Mutating a nanobody against ribosomal protein uL18

The target was large ribosomal subunit protein uL18 from Candidatus Berkelbacteria: MTALERRMRIKTKLRHTVVGDAKRPRLTVFRSLNQVYAQLIDDATGKTLVAANSLKSSGSLSLKAKAVGTEIAKLAKDAKISTAVFDRAGFAYSGAVKALCEAAREAGLKI

The starting nanobody, numbered sequentially along its chain: EVQLVESGGGVVQPGGSLRLSCVASRISIRNRWMAWYRQTPGNQRDWLATILTSGSTDYADSVKGRFTVSRDNAKNTVYLQMNSLRPEDTALYYCRDLSGNYWGQGTLVTVSS

Co-folded model of the target and the binder:
Amino acid sequence: MTALERRMRIKTKLRHTVVGDAKRPRLTVFRSLNQVYAQLIDDATGKTLVAANSLKSSGSLSLKAKAVGTEIAKLAKDAKISTAVFDRAGFAYSGAVKALCEAAREAGLKI
Amino acid sequence: EVQLVESGGGVVQPGGSLRLSCVASRISIRNRWMAWYRQTPGNQRDWLATILTSGSTDYADSVKGRFTVSRDNAKNTVYLQMNSLRPEDTALYYCRDLSGNYWGQGTLVTVSS
């Protein structure tokens, strides 16, 4: 397989279908082993509008996820963002990902 | 179109070192959260390290102390310095843009005597 064919195949495989914009940005969630990360992204500009993570938090992954979800919603409100389109980024909607998303909804982010 | 291209993989003996590179195009990594993963045959991709735009890092326990992620925004490149390599580090190593959810193609690292 040539380098060009490899690059084309990678680009095709990695393209995702969830797209956000400045009014309804994409909420994407990432989970490492012990940490949770969330970003609101305007895909039209490629900018991260707000972001939160659990790097300086303690406790269980579930508690970290709830805290990050609440924080991202607060940051969204401060940035005048009230809605988002959710992108679970290949994770199942369960556990920490679900806890984050539900906490963000409870804090006022319409997902 | 966004592309992430990893390089620097190869064959090393146990205890050796390698530095992997991930060059991005069509995005500036300056505004991106970036990560490294690896994959062994028949398994899903395992997260190894994350580097934020601030420079803050996070590592999987299995590589903490041996691997160092870094970024060079001027070269639009993320690095993974791998030291004290072990046979269980043999894998295909991927770079990922966490913000845009883009993956590289991977570079193969083989650790064997």
């Amino acid at each position: 397989m040539t380098a060009l064919e490899r690059r084309m195949r990678i680009k095709t495989k990695l393209r995702h279908t969830v797209v956000g914009d400045a009014k309804r940005p994409r909420l994407t969630v990432f989970r490492s082993l012990n940490q949770v990360y969330a970003q609101l992204i305007d895909d039209a500009t490629g900018k991260t509008l707000v972001a939160a993570n659990s790097l300086k938090s303690s406790g269980s992954l579930s508690l970290k996820a709830k805290a990050v979800g609440t924080e991202i919603a607060k940051l969204a409100k401060d940035a005048k963002i009230s809605t988002a389109v959710f992108d679970r980024a290949g994770f199942a909607y369960s556990g920490a990902v679900k806890a984050l998303c539900e906490a963000a909804r409870e804090a006022g982010l319409k997902i | 179109e966004v592309q992430l291209v990893e390089s620097g993989g190869g064959v090393v003996q146990p205890g050796g070192s390698l530095r992997l590179s991930c060059v991005a195009s069509r995005i500036s990594i300056r505004n991106r959260w970036m990560a490294w993963y690896r994959q062994t045959p028949g398994n899903q991709r395992d997260w190894l390290a994350t580097i934020l735009t601030s420079g803050s890092t996070d590592y999987a326990d299995s590589v903490k102390g041996r691997f160092t992620v870094s970024r060079d925004n001027a070269k639009n490149t993320v690095y993974l310095q791998m030291n004290s390599l072990r046979p269980e580090d043999t894998a295909l190593y991927y770079c990922r843009d966490l913000s845009g959810n883009y993956w590289g193609q991977g570079t193969l690292v083989t650790v064997s005597s």

All structures here were computer models, and all effects on binding were predicted from them rather than measured.

1. The mutation N101->R in CDR3 gave a better predicted binder than the starting design. The asparagine had only grazed the target. In a shifted pose, the arginine formed a salt bridge with target D43 and hydrogen bonds to the backbone of target H16 and V18. These gains apparently outweighed its closeness to the target's R26, another positive charge, and this mutant became the baseline.

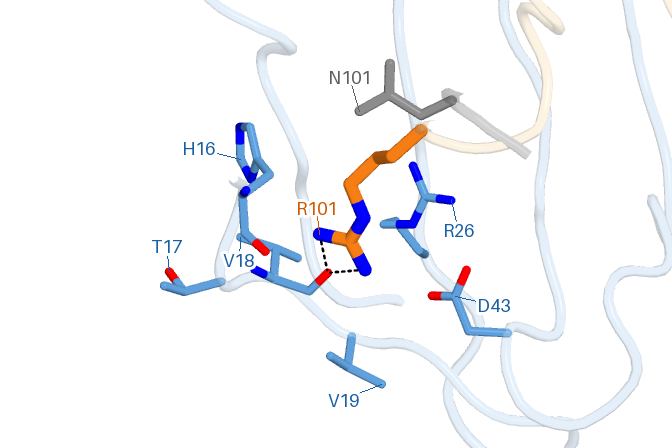
N101->R near target H16, V18, R26 and D43, with the old binder overlaid on the new pose, the old side chain gray, the new one orange and target residues blue. Throughout, dashed lines are the polar contacts of just the one model drawn; the text counts only contacts that most of the models share.

2. With R32->Y in CDR1, the modelled interaction stayed about the same. Both side chains hydrogen-bonded to the backbone of target G46, and the tyrosine also lay against target K47. The pose moved, but the added contact brought no clear benefit, so the baseline kept R32.

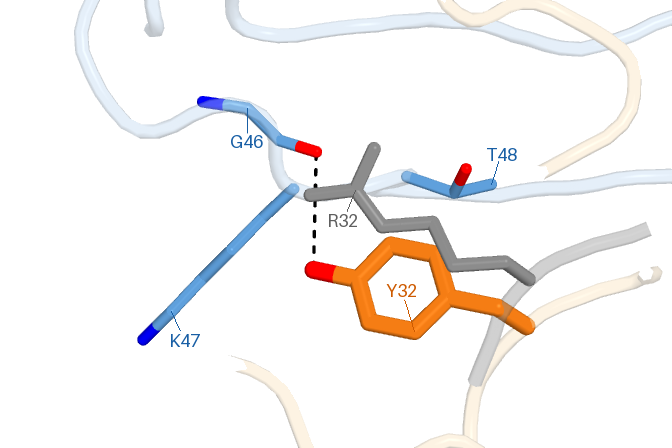
R32->Y beside target G46, K47 and T48.

3. G100->D in CDR3 came out ahead in the prediction. Glycine, having no side chain, had made little contact with target R26. Aspartate formed a salt bridge with that arginine and a hydrogen bond to target H16, though it also sat near the negative target D43. Meanwhile, binder R101 gained a salt bridge with target D87. Complementary charges probably explained the improvement, and D100 was kept.

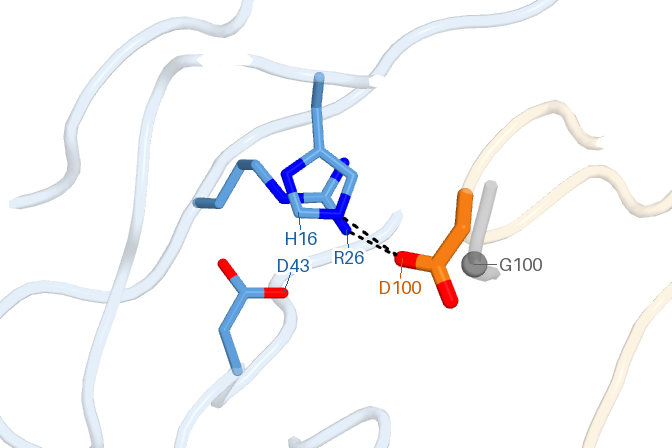
G100->D with target H16, R26 and D43.

4. The double mutant T53->Y and D100->G was expected to be a weaker binder than the baseline. Position 53, in CDR2, had no consistent contact with the target as either residue. Restoring glycine at 100 removed the links to target R26 and H16, which was the likelier cause given the previous mutant, although the tyrosine was never tested alone. Neither mutation was kept.

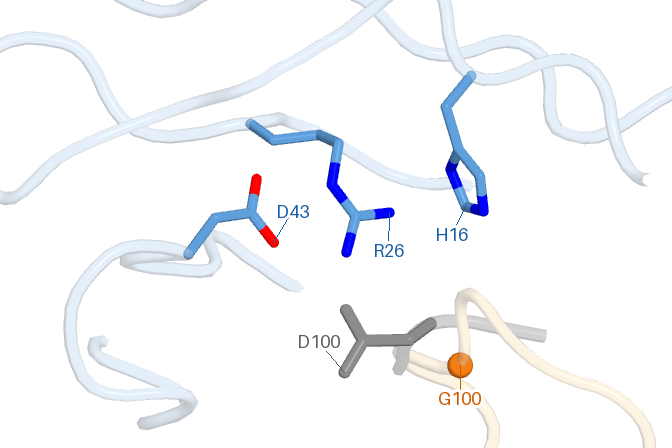
D100->G with target H16, R26 and D43.

5. The modelled interaction got stronger with S99->N in CDR3. In the baseline, serine had held target R26 through a backbone hydrogen bond. Asparagine preserved that bond, added another to target Q39 and rested against target I41. Its slightly longer polar side chain seemed well suited to reaching these strand residues, and N99 joined the baseline.

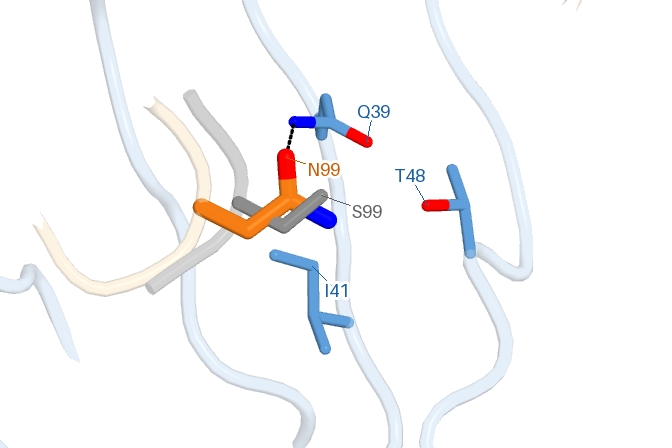
S99->N among target Q39, I41 and T48.

6. N99->R, at the same position, scored far below the baseline in the prediction. Arginine retained the contacts with target R26 and I41 and reached onward to hydrogen-bond with target T48 and the backbone of G46, but it lost the bond to target Q39. That loss, along with extra bulk and positive charge near R26, may have outweighed the new bonds. Asparagine stayed.

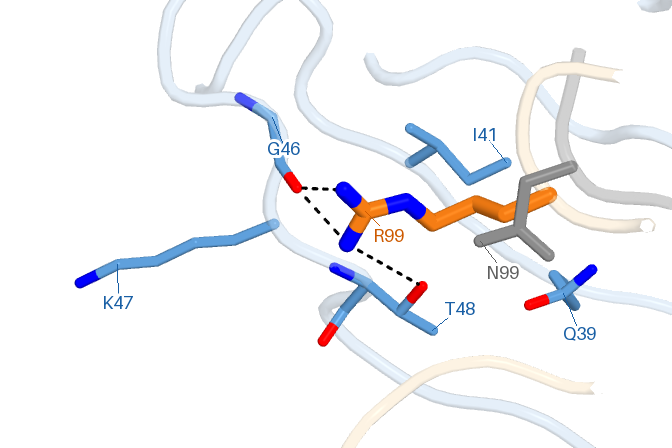
N99->R with target Q39, I41, G46 and T48.

7. Combining W33->I in CDR1 with D58->G in CDR2 made a much poorer predicted binder. The tryptophan had covered target Y37, A38, Q39 and A51, while the aspartate had hydrogen-bonded to target S32 and Y37. The mutant could not be placed reliably on the target, so its contacts were unknown. Losing either the broad ring or the hydrogen bonds could have been responsible, and both mutations were dropped.

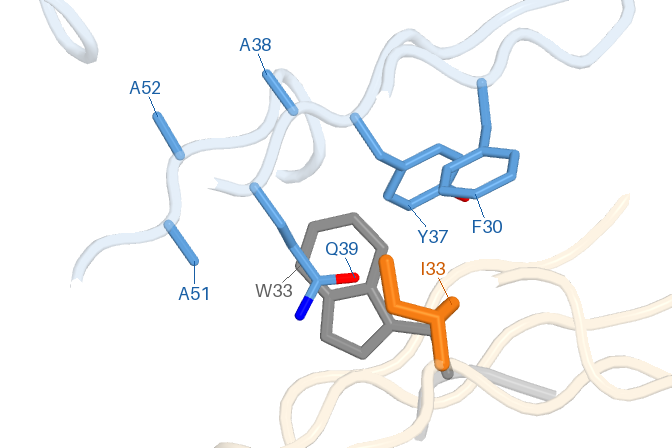
W33->I with target Y37, A38, Q39 and A51.

8. For D100->L, the modelled interaction got much weaker. The salt bridge to target R26 disappeared, leucine found no lasting contact in its place, and the binder shifted. Removing the acid also removed any repulsion from target D43, but that evidently did not compensate. A hydrophobic side chain seemed a poor match for this charged patch, and D100 remained.

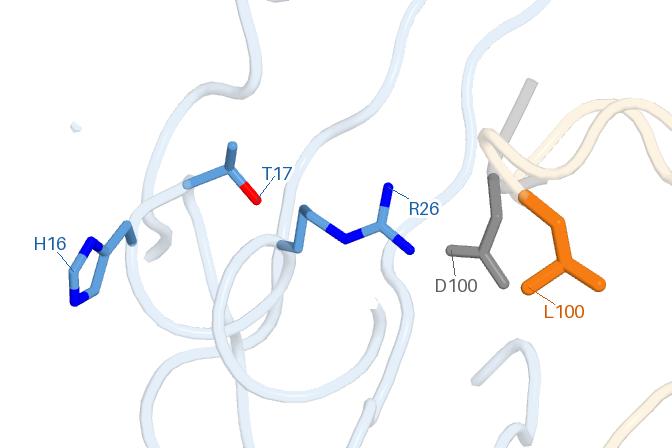
D100->L near target H16, T17 and R26.

9. Reversing the first mutation, with R101->N, came out behind in the prediction. By this stage the arginine was forming a salt bridge with target D87 and leaning on target A89. Asparagine only brushed A89, apparently too short to engage this loop well. The baseline kept R101.

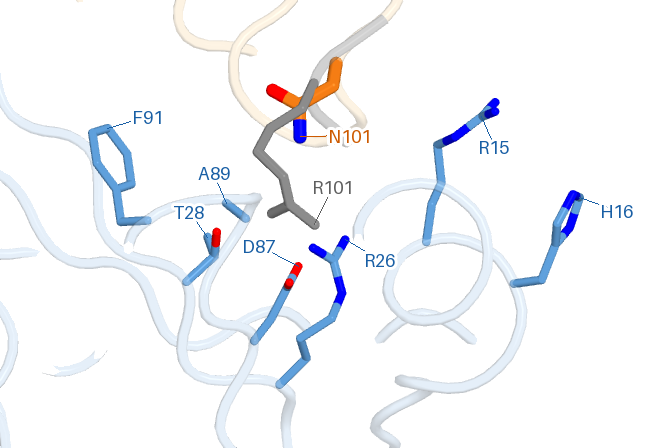
R101->N with target R26, D87 and A89.

10. Y102->K, at the end of CDR3, was expected to be a much weaker binder. Neither residue touched the target consistently, so direct contacts did not explain the result. The pose shifted, and binder W33, W47 and T50 lost contact with target A38, L33 and F30, respectively. The tyrosine may have helped support the loop, and it was retained.

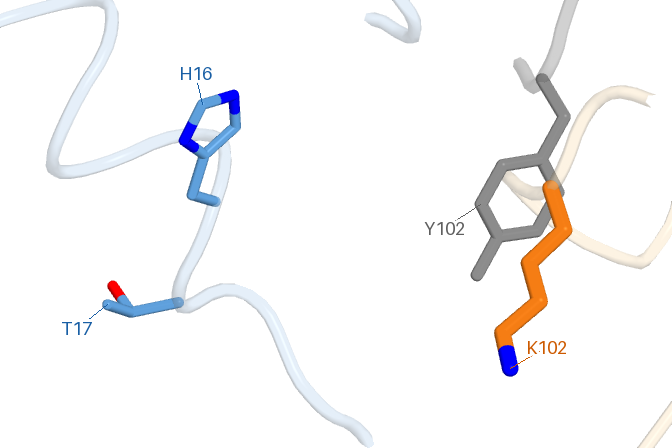
Y102->K with target H16 and T17.

11. The CDR3 pair L98->A and D100->G fell far behind the baseline in the prediction. Leucine had sat against the ring of target F30, and aspartate had paired with target R26. With both trimmed away, the modelling produced no dependable arrangement of the complex. This mutant could not separate the two effects, and it was set aside.

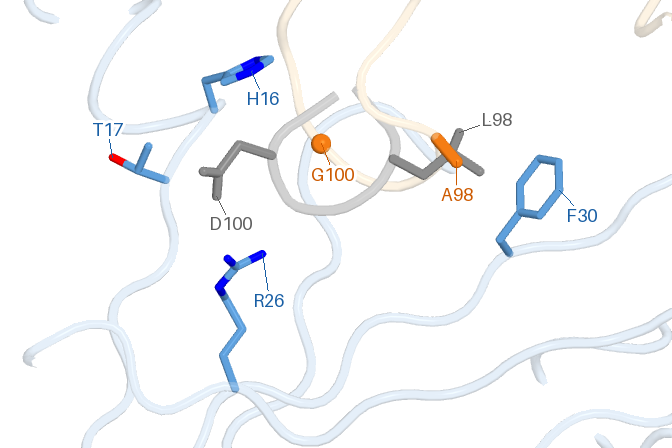
L98->A and D100->G, with the mutant overlaid on the earlier design's pose, near target H16, R26 and F30.

12. S54->D and R101->H together yielded a better predicted binder. Position 54, in CDR2, made no stable target contact before or after. At 101, histidine replaced the salt bridge to target D87 with a hydrogen bond, kept the contact with target A89 and added one with target R15. Being mostly uncharged, it may also have relieved repulsion from target R26. Neither mutation was tested alone, so neither could take the credit, and both entered the baseline.

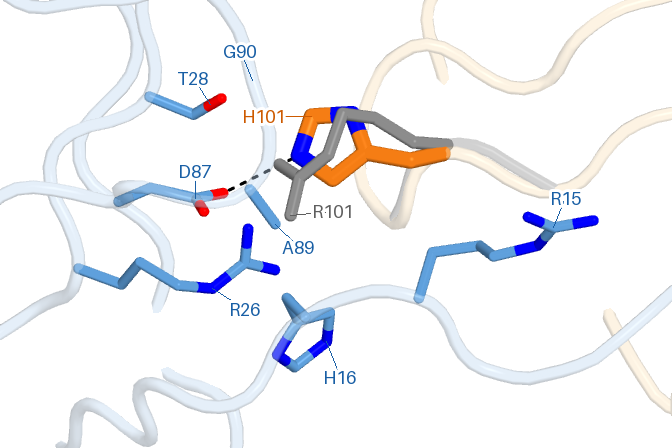
R101->H with target R15, R26, D87 and A89, the old binder overlaid on the new pose.

13. L98->A on its own scored far below the new baseline in the prediction. Alanine still touched target F30, but a methyl group can cover much less of an aromatic ring than leucine can. The extent of hydrophobic contact therefore seemed to matter here, which also suggested that this mutation had contributed to the drop in mutant 11. Leucine stayed.

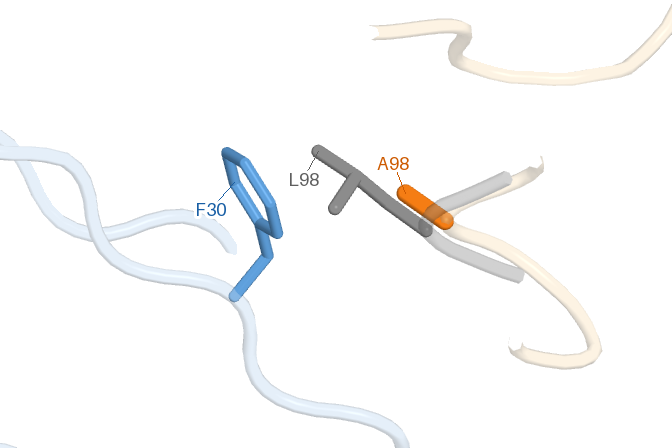
L98->A beside target F30.

14. The CDR2 mutant carrying T50->L and D58->E was expected to be a stronger binder. Threonine had touched only target F30, whereas leucine lay against both F30 and Y37. Glutamate preserved the aspartate's hydrogen bonds to target S32 and Y37 and its contact with Q35, while giving up the contact with target L55. A fuller hydrophobic fit against the two rings was a plausible explanation, but the mutations were not separated. Both were carried forward.

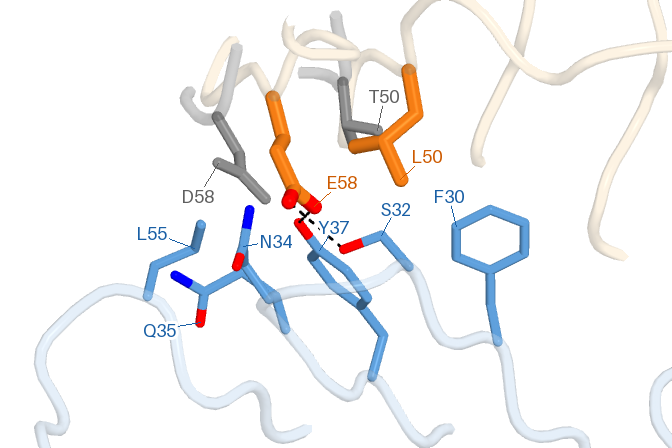
T50->L and D58->E with target F30, S32, Q35, Y37 and L55.

15. N99->A weakened the modelled interaction. The backbone hydrogen bond to target R26 survived, as it had with every residue tried here, but alanine reached neither target Q39 nor I41. This supported the inference that the asparagine side chain itself was useful, and the baseline was left unchanged.

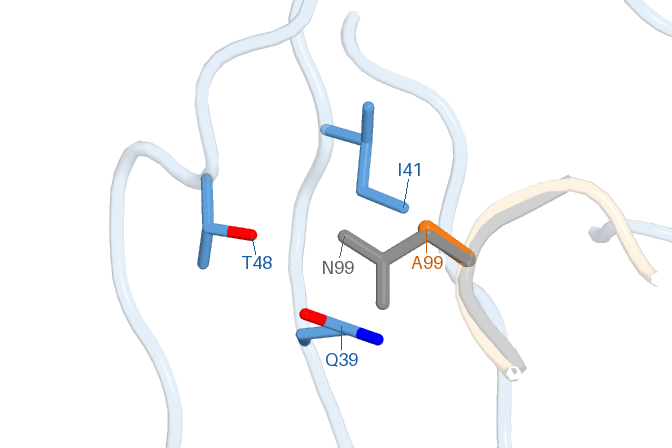
N99->A with target Q39, I41 and T48.

16. L50->Q produced a far poorer predicted binder. Glutamine still met target F30 and Y37 and even added a hydrogen bond to Y37, but the pose shifted and binder W33 lost its contact with target A38. Burying a polar amide beside two aromatic rings probably cost more than the hydrogen bond returned. Leucine was kept.

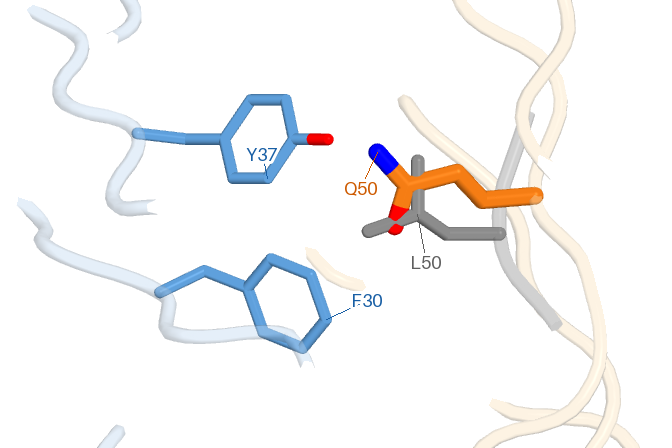
L50->Q beside target F30 and Y37.

The best design overall was mutant 14, which carried T50->L, S54->D, D58->E, S99->N, G100->D and N101->H relative to the start. It was a far better predicted binder than the starting nanobody, and its interface was modelled with confidence.

Its sequence was: EVQLVESGGGVVQPGGSLRLSCVASRISIRNRWMAWYRQTPGNQRDWLALILTDGSTEYADSVKGRFTVSRDNAKNTVYLQMNSLRPEDTALYYCRDLNDHYWGQGTLVTVSS

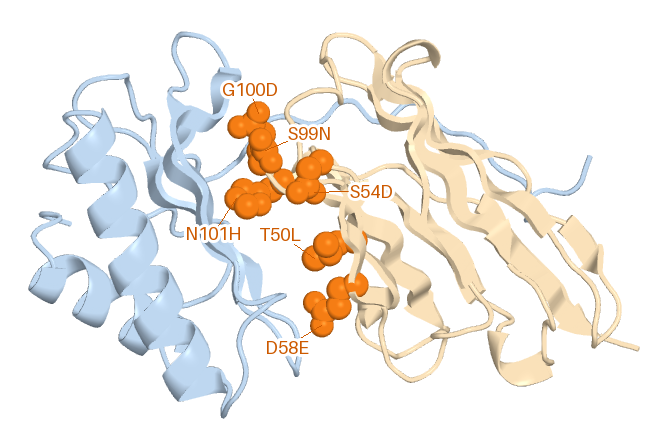
The whole final complex, with the target pale blue, the binder pale orange and the side chains that differ from the start as orange spheres.

Taken together, the predictions favored substantial hydrophobic side chains over the target's strand residues F30 and Y37. Binder L98 and W47 met F30, W33 and L52 met Y37, and L50 spanned both, although W47 and L52 were never varied and W33 was changed only in a pair. Beside this patch, an acidic residue at binder position 58 supplied hydrogen bonds to target S32 and Y37.

Along CDR3, the predictions favored polar residues matched to their neighbors: asparagine at 99 for target Q39 and I41, aspartate at 100 for target R26, and histidine or arginine at 101 for target D87 and A89. They argued against shrinking L98, putting glutamine at 50, using alanine or arginine at 99, removing the acid at 100, or replacing Y102 with lysine. Extra hydrogen bonds did not guarantee a better prediction; a side chain's size, charge and polarity also appeared to need to suit the surface around it.